Researcher: The surface this nanobody covers takes in a helix, a nearby loop and the C-terminal end of barrier-to-autointegration factor, from Protostomia.

The target is: MSYNNPTTSQKHRDFTSEPMRNKSVNALPGVGGVLGERLKTSGYSKAKNVLGEYLVRDENKASFQGWMKDQVGANQKQSGDTYNSLQEYQRNFL

The starting binder, numbered sequentially rather than by an antibody scheme, is: QVQLVESGGGSVQAGGSLRLSCAASGSIDSFLFMGWFRQAPGKEREGVAALHIGDGITYYANSVKGRFTVSLDNAKNTVYLQMNSLKPEDTALYYCAAFQQLPGGKKSPSPNRYWGQGTQVTVSA

Predicted complex (target, then binder):
């Protein structure tokens, strides 16, 4: 039974509950169709590619959010959701 | 249990180059990423570069893009950091880190990150 956090989305729980392997970048919380296409066009087709950018910023939320805004125009909610999911993924699997 | 050992640090004048090595004591097949972090005196540790073990895709902090290159020699279980056009602000203790994911993708009760002891890089003006 997974830990239940009533403020997280089902997408967040799905993403953080198993290894990402080669999942599309669209599997990331905060990344819908529009941002997903922008990320793919920028060379980030898989969730693991965004994880790499997260890891190199070593838990610096502001730096990650800045990168995502600069790269694809993510707003603070979108990039925050993505950051939180990657942080939890790291705690669970890395 | 894998140990990481860094080498290749030293002193160099600005504009110079150094190559760091991170040798793993065992197979790196279970790792998802390996990478380099650094910590200067009085500052927070920061990421420098990372490499995805399976496909070789690399990631860089903005401050080092175009100057540093991370690479992997899988046969030697060794990750390298080629540092060119070095600046005084690159002066730091450089650590190798590896991020392990358990077989079968089961959650771990503790973080699966391994660290080396660090190797000092000093860049004089």
């Amino acid at each position: 039974m997974s830990y239940n956090n009533p403020t997280t989305s089902q997408k967040h729980r799905d993403f953080t509950s198993e290894p990402m392997r080669n999942k599309s970048v669209n599997a990331l919380p905060g990344v819908g169709g529009v941002l997903g296409e922008r990320l793919k066009t920028s060379g980030y087709s898989k969730a693991k590619n965004v994880l790499g950018e997260y890891l190199v910023r070593d838990e610096n939320k502001a730096s990650f959010q800045g990168w995502m805004k600069d790269q694809v125009g993510a707003n603070q909610k979108q990039s925050g959701d993505t950051y939180n999911s990657l942080q939890e993924y790291q705690r669970n699997f890395l | 249990q894998v140990q990481l050992v860094e080498s290749g640090g030293g002193s160099v004048q600005a504009g110079g180059s150094l190559r760091l090595s991170c040798a793993a004591s065992g197979s790196i097949d279970s790792f998802l990423f390996m990478g380099w972090f650094r910590q200067a005196p009085g500052k927070e540790r920061e990421g420098v570069a990372a490499l995805h073990i399976g496909d070789g895709i690399t990631y860089y902090a903005n401050s080092v893009k175009g100057r540093f290159t991370v690479s992997l020699d899988n046969a030697k279980n060794t990750v390298y950091l080629q540092m060119n056009s070095l600046k005084p602000e690159d002066t730091a203790l450089y650590y190798c880190a590896a991020f392990q994911q358990l077989p079968g993708g089961k959650k771990s009760p503790s973080p699966n990150r391994y660290w080396g002891q660090g190797t000092q890089v000093t860049v004089s003006a």

Modeller: All structures and outcomes here are computed, not measured.

Researcher: The first trial pairs Y59->H in CDR2 with Q101->E in CDR3. Y59 contacts target N49, G52 and E53; Q101 contacts target P19 and Y89. Would you expect these mutations to loosen the binder's hold?

Modeller: No, the predicted hold tightens, and both carry forward. H59 adds contact with target V56 and a hydrogen bond to E53, while E101 keeps glutamine's partners. This trial cannot separate their contributions.

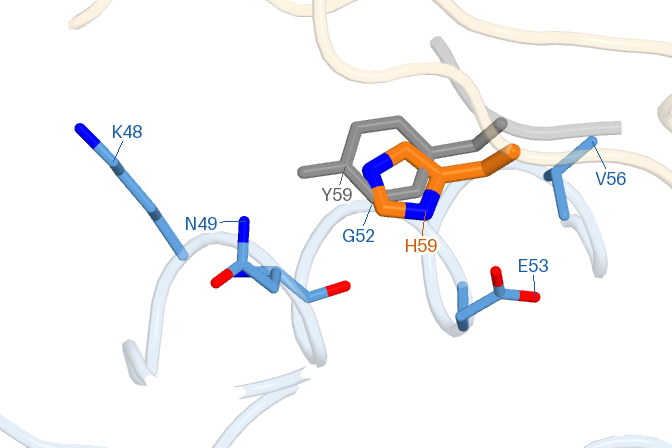
Y59->H beside target N49, G52, E53 and V56, with the old side chain gray, the new orange and the target blue. In every panel, a dashed line is a polar contact in that particular model; the text follows the consensus of the predictions, so the two can differ.

Researcher: CDR2's D55 forms a salt bridge with target K48. What's the binding outcome of D55->V?

Modeller: A predicted reduction, with no reliable pose. Valine cannot pair with lysine's charge, which probably matters. D55 stays.

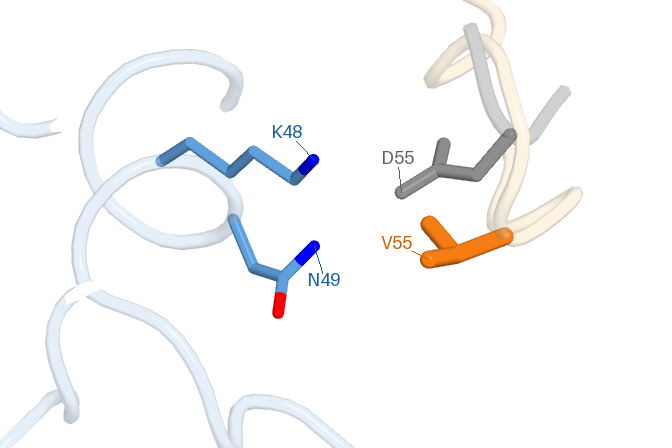
D55->V near target K48 and N49.

Researcher: CDR3's G105 grazes target F93. After G105->P, does the binder bind more or less avidly?

Modeller: Much more avidly, the model suggests, so this becomes the running best. Proline rests against F93. Binder K106 takes over K107's contact with target N92, adding a backbone hydrogen bond there and contact with L94. Proline may stiffen the loop into a fitting shape.

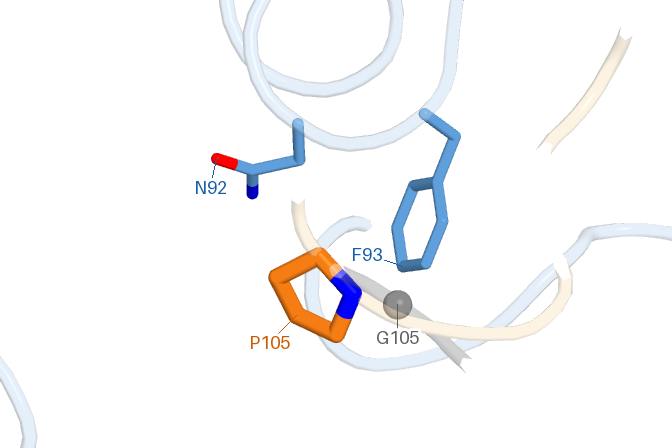
G105->P beside target N92 and F93.

Researcher: CDR2's A50 only brushes target V56. Tell me whether A50->P affects binding.

Modeller: It seems to: predicted binding weakens sharply, so A50 stays. Proline meets V56, but binder F33, F37 and H59 lose contact with target L51, D58 and V56, respectively. The ring may distort the strand supporting them.

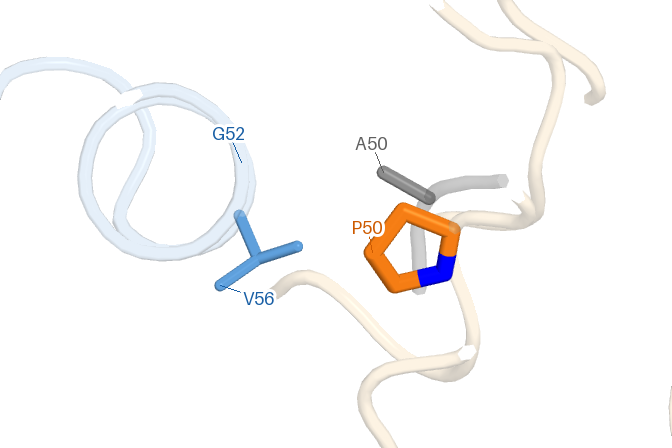
A50->P beside target G52 and V56.

Researcher: In the binder, H52 lies against target K48 and F99 against L55; I57 grazes N49, and G104 grazes N92 and F93. Tighter or looser binding after H52->Y, I57->R, F99->K and G104->R together?

Modeller: Far looser in the prediction, with no dependable pose, and all are dropped. Lysine seems ill suited to hydrophobic L55, but no single mutation can be blamed.

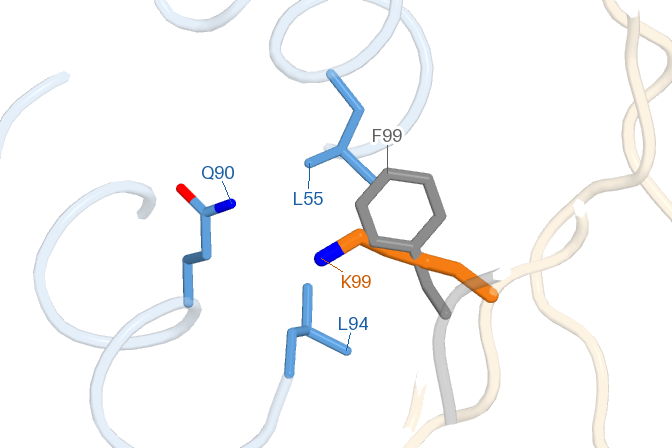
F99->K with target L55, Q90 and L94.

Researcher: CDR2's I57 hardly reaches target N49. Is the I57->L variant going to bind worse?

Modeller: Yes, much worse by prediction, so I57 stays. Leucine contacts N49, but binder D55 loses its bridge to K48, and E101 leaves target L94. Isoleucine's branching may help position CDR2.

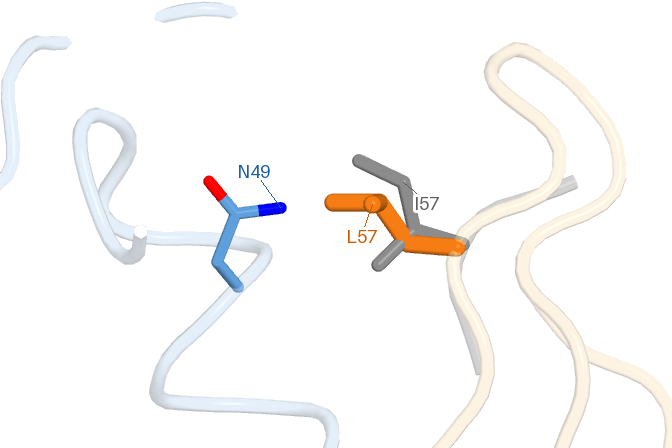
I57->L beside target N49.

Researcher: Binder H59 covers target N49, G52, E53 and V56. Would you expect H59->N to loosen the hold?

Modeller: Yes, the modelled hold loosens greatly, and it is rejected. Asparagine keeps G52 and the E53 hydrogen bond but loses N49 and V56. A ring probably spans this helix face better.

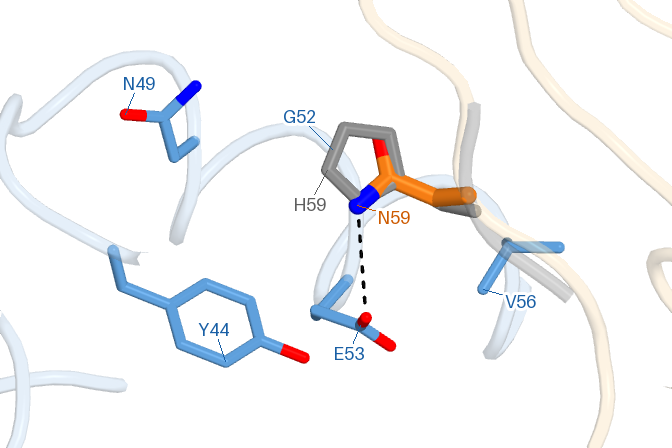
H59->N with target N49, G52, E53 and V56.

Researcher: Binder H52 touches target K48, P103 grazes P19 and F93, K106 grips R91, N92 and L94, and N112 touches L94. What's the binding outcome of H52->D, P103->I, K106->E and N112->V together?

Modeller: A large predicted reduction, without a trustworthy pose; none is kept. Glutamate at 106 might be repelled by the target's terminal carboxylate, though the effects are entangled.

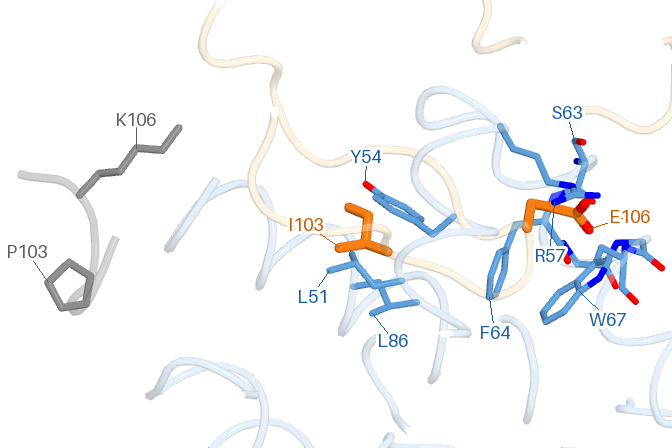
K106->E and P103->I, laid onto the earlier design's pose, with target residues including L51, Y54 and R57.

Researcher: Back to binder A50, just brushing target V56. After A50->S, is binding more or less avid?

Modeller: Far less avid, as computed, so alanine remains. Serine only skims G52 and V56. Two hydrogen bonds appear elsewhere, while binder K106 stops resting against target L94. The contacts don't explain so large a drop.

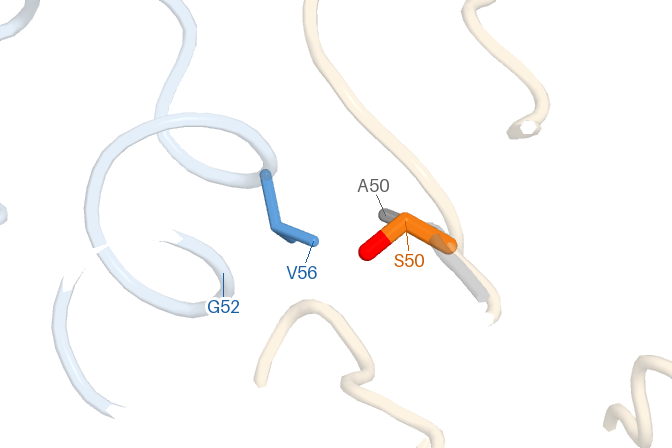
A50->S near target G52 and V56.

Researcher: CDR1's F33 sits on target L51, G52 and L55. Tell me whether F33->N affects binding.

Modeller: It seems to: computed binding weakens greatly, and F33 stays. Asparagine scarcely reaches G52 and L55. A small polar group probably leaves this hydrophobic patch poorly covered.

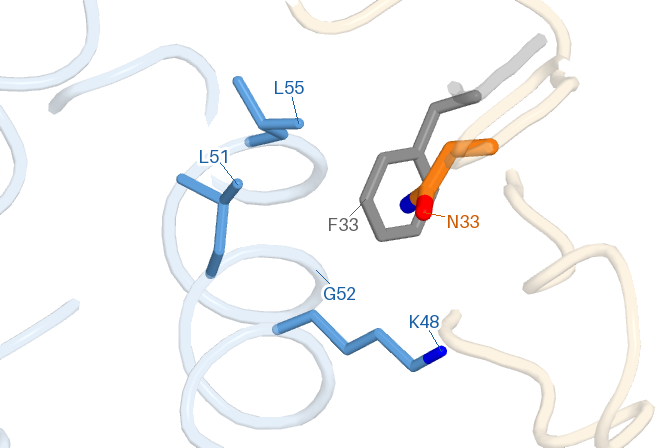
F33->N with target L51, G52 and L55.

Researcher: Besides F33 on that patch, binder E101 contacts target R21, Y89 and L94, K106 holds R91, N92 and L94, and R113 pairs with target E59. Tighter or looser after F33->M, E101->M, K106->V and R113->H?

Modeller: Much looser, predictions say, so all are discarded. M33 misses L51, M101 trades polar bonds for packing along target P19 to R21, V106 has no lasting contact, and H113 moves to L94. Framework R45 also loses its salt bridge to target D58. Any of these losses could contribute.

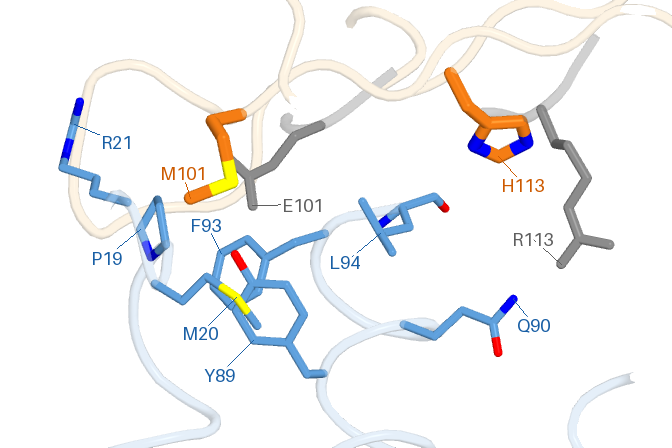
E101->M and R113->H with target P19, M20, R21, Y89 and L94.

Researcher: Binder H59 spans target N49 to V56 and hydrogen-bonds to E53. Is the H59->Y variant, restoring the original residue, going to bind worse?

Modeller: No, it is predicted to bind better and becomes the running best. Tyrosine covers the same four residues, hydrogen-bonding to N49 instead. Its larger ring may fit better over G52, which has no side chain. This hints that Q101->E drove the first trial's gain, although G105->P has since changed the setting.

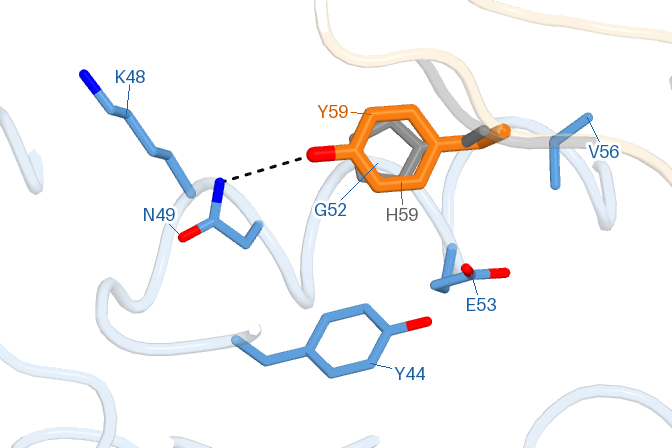
H59->Y with target N49, G52, E53 and V56.

Researcher: CDR1's L32 grazes target L51 and L94. In CDR3, P103 grazes P19 and F93, while S110 and R113 now just skim L94. Would you expect L32->F, P103->E, S110->K and R113->T to loosen the hold?

Modeller: No, the computed hold tightens, and all four carry forward. F32 nestles against target M20, K48 and L51, and E103 forms a salt bridge with R21. K110 and T113 make little contact. The added packing and charge pairing are plausible causes, but neither is tested alone.

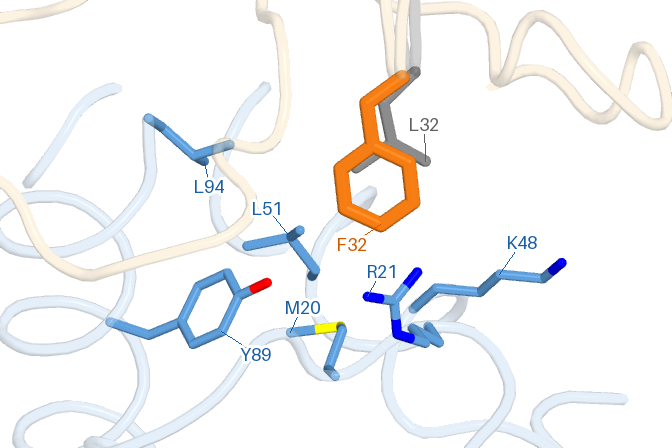
L32->F with target M20, K48 and L51.

Researcher: Binder E101 now lies against target P19 and Y89, hydrogen-bonding to Y89 and M20's backbone. What's the binding outcome of E101->F?

Modeller: A steep predicted reduction, so E101 stays. Phenylalanine finds no stable contact, binder F32 loses target K48, and F99 loses L94. The site probably needs a polar group for those hydrogen bonds.

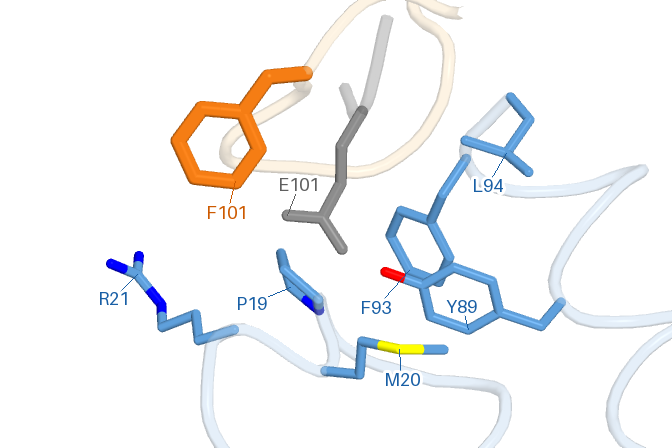
E101->F with target P19, M20 and Y89.

Researcher: In the running best, D55 only brushes target K48 and N49. After D55->T, is binding more or less avid?

Modeller: Far less avid, the model indicates, with no credible pose, so D55 remains. As with valine, the cause may be lost negative charge near K48, or a branched side chain upsetting the loop.

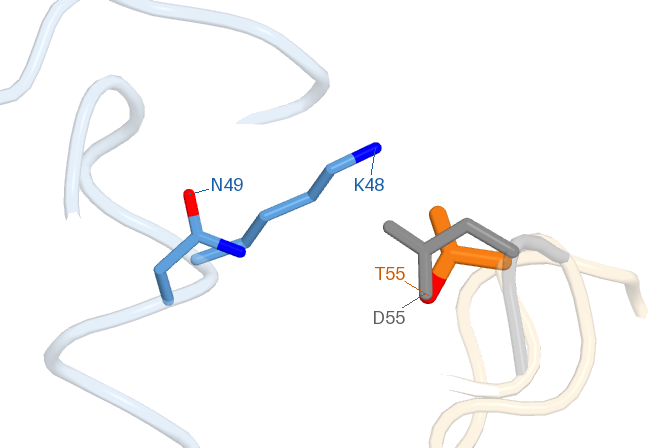
D55->T, laid onto the earlier design's pose, near target K48 and N49.

Researcher: Binder Y59 hydrogen-bonds to target N49, F99 touches L55 and L94, and L102 and P105 rest on F93. Tell me whether Y59->F, F99->G, L102->R and P105->V together affect binding.

Modeller: They seem to: predicted binding weakens drastically, no pose is convincing, and none is kept. A hydroxyl and several hydrophobic side chains change at once, so the cause is unresolved.

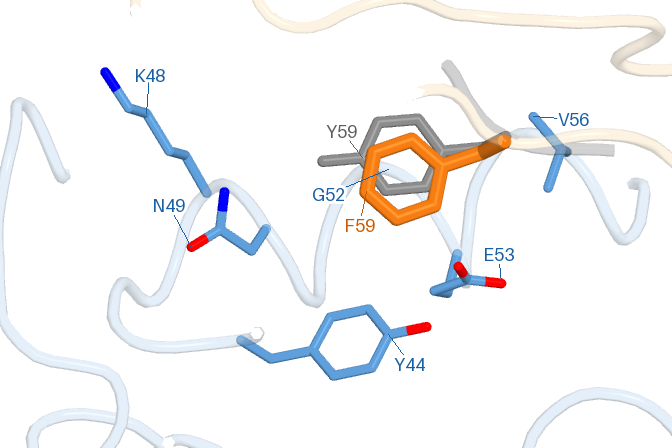
Y59->F with target N49, G52, E53 and V56.

Researcher: Which design is best overall?

Modeller: The one carrying L32->F, Q101->E, P103->E, G105->P, S110->K and R113->T. It has a confidently modelled interface and is predicted to bind far better than the start.

Its sequence is: QVQLVESGGGSVQAGGSLRLSCAASGSIDSFFFMGWFRQAPGKEREGVAALHIGDGITYYANSVKGRFTVSLDNAKNTVYLQMNSLKPEDTALYYCAAFQELEGPKKSPKPNTYWGQGTQVTVSA

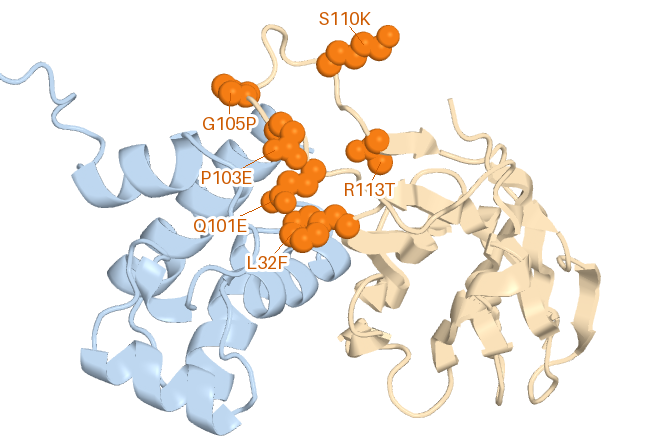
The whole final complex, target pale blue and binder pale orange, with side chains that differ from the start as orange spheres.

Researcher: What does this target want from a binder?

Modeller: The predictions favor aromatic rings along the target's helix: binder F33 over L51, G52 and L55, and Y59 from N49 to V56. At the target's C-terminus they favor binder P105 against F93, the clearest single gain. They also favor acidic binder residues, with D55 near target K48 and E101 hydrogen-bonding to M20 and Y89.

Less certainly, because they are never changed alone, the modelled interface draws on binder F32 and F99 for packing, E103 and R45 for salt bridges to target R21 and D58, and L102, K106 and N112 for backbone hydrogen bonds to the target's tail.

The predictions disfavor asparagine at binder 33 or 59, phenylalanine at 101, and valine or threonine at 55. They also warn against treating binder A50 and I57 as free positions: both hardly touch the target, yet even modest substitutions cost heavily.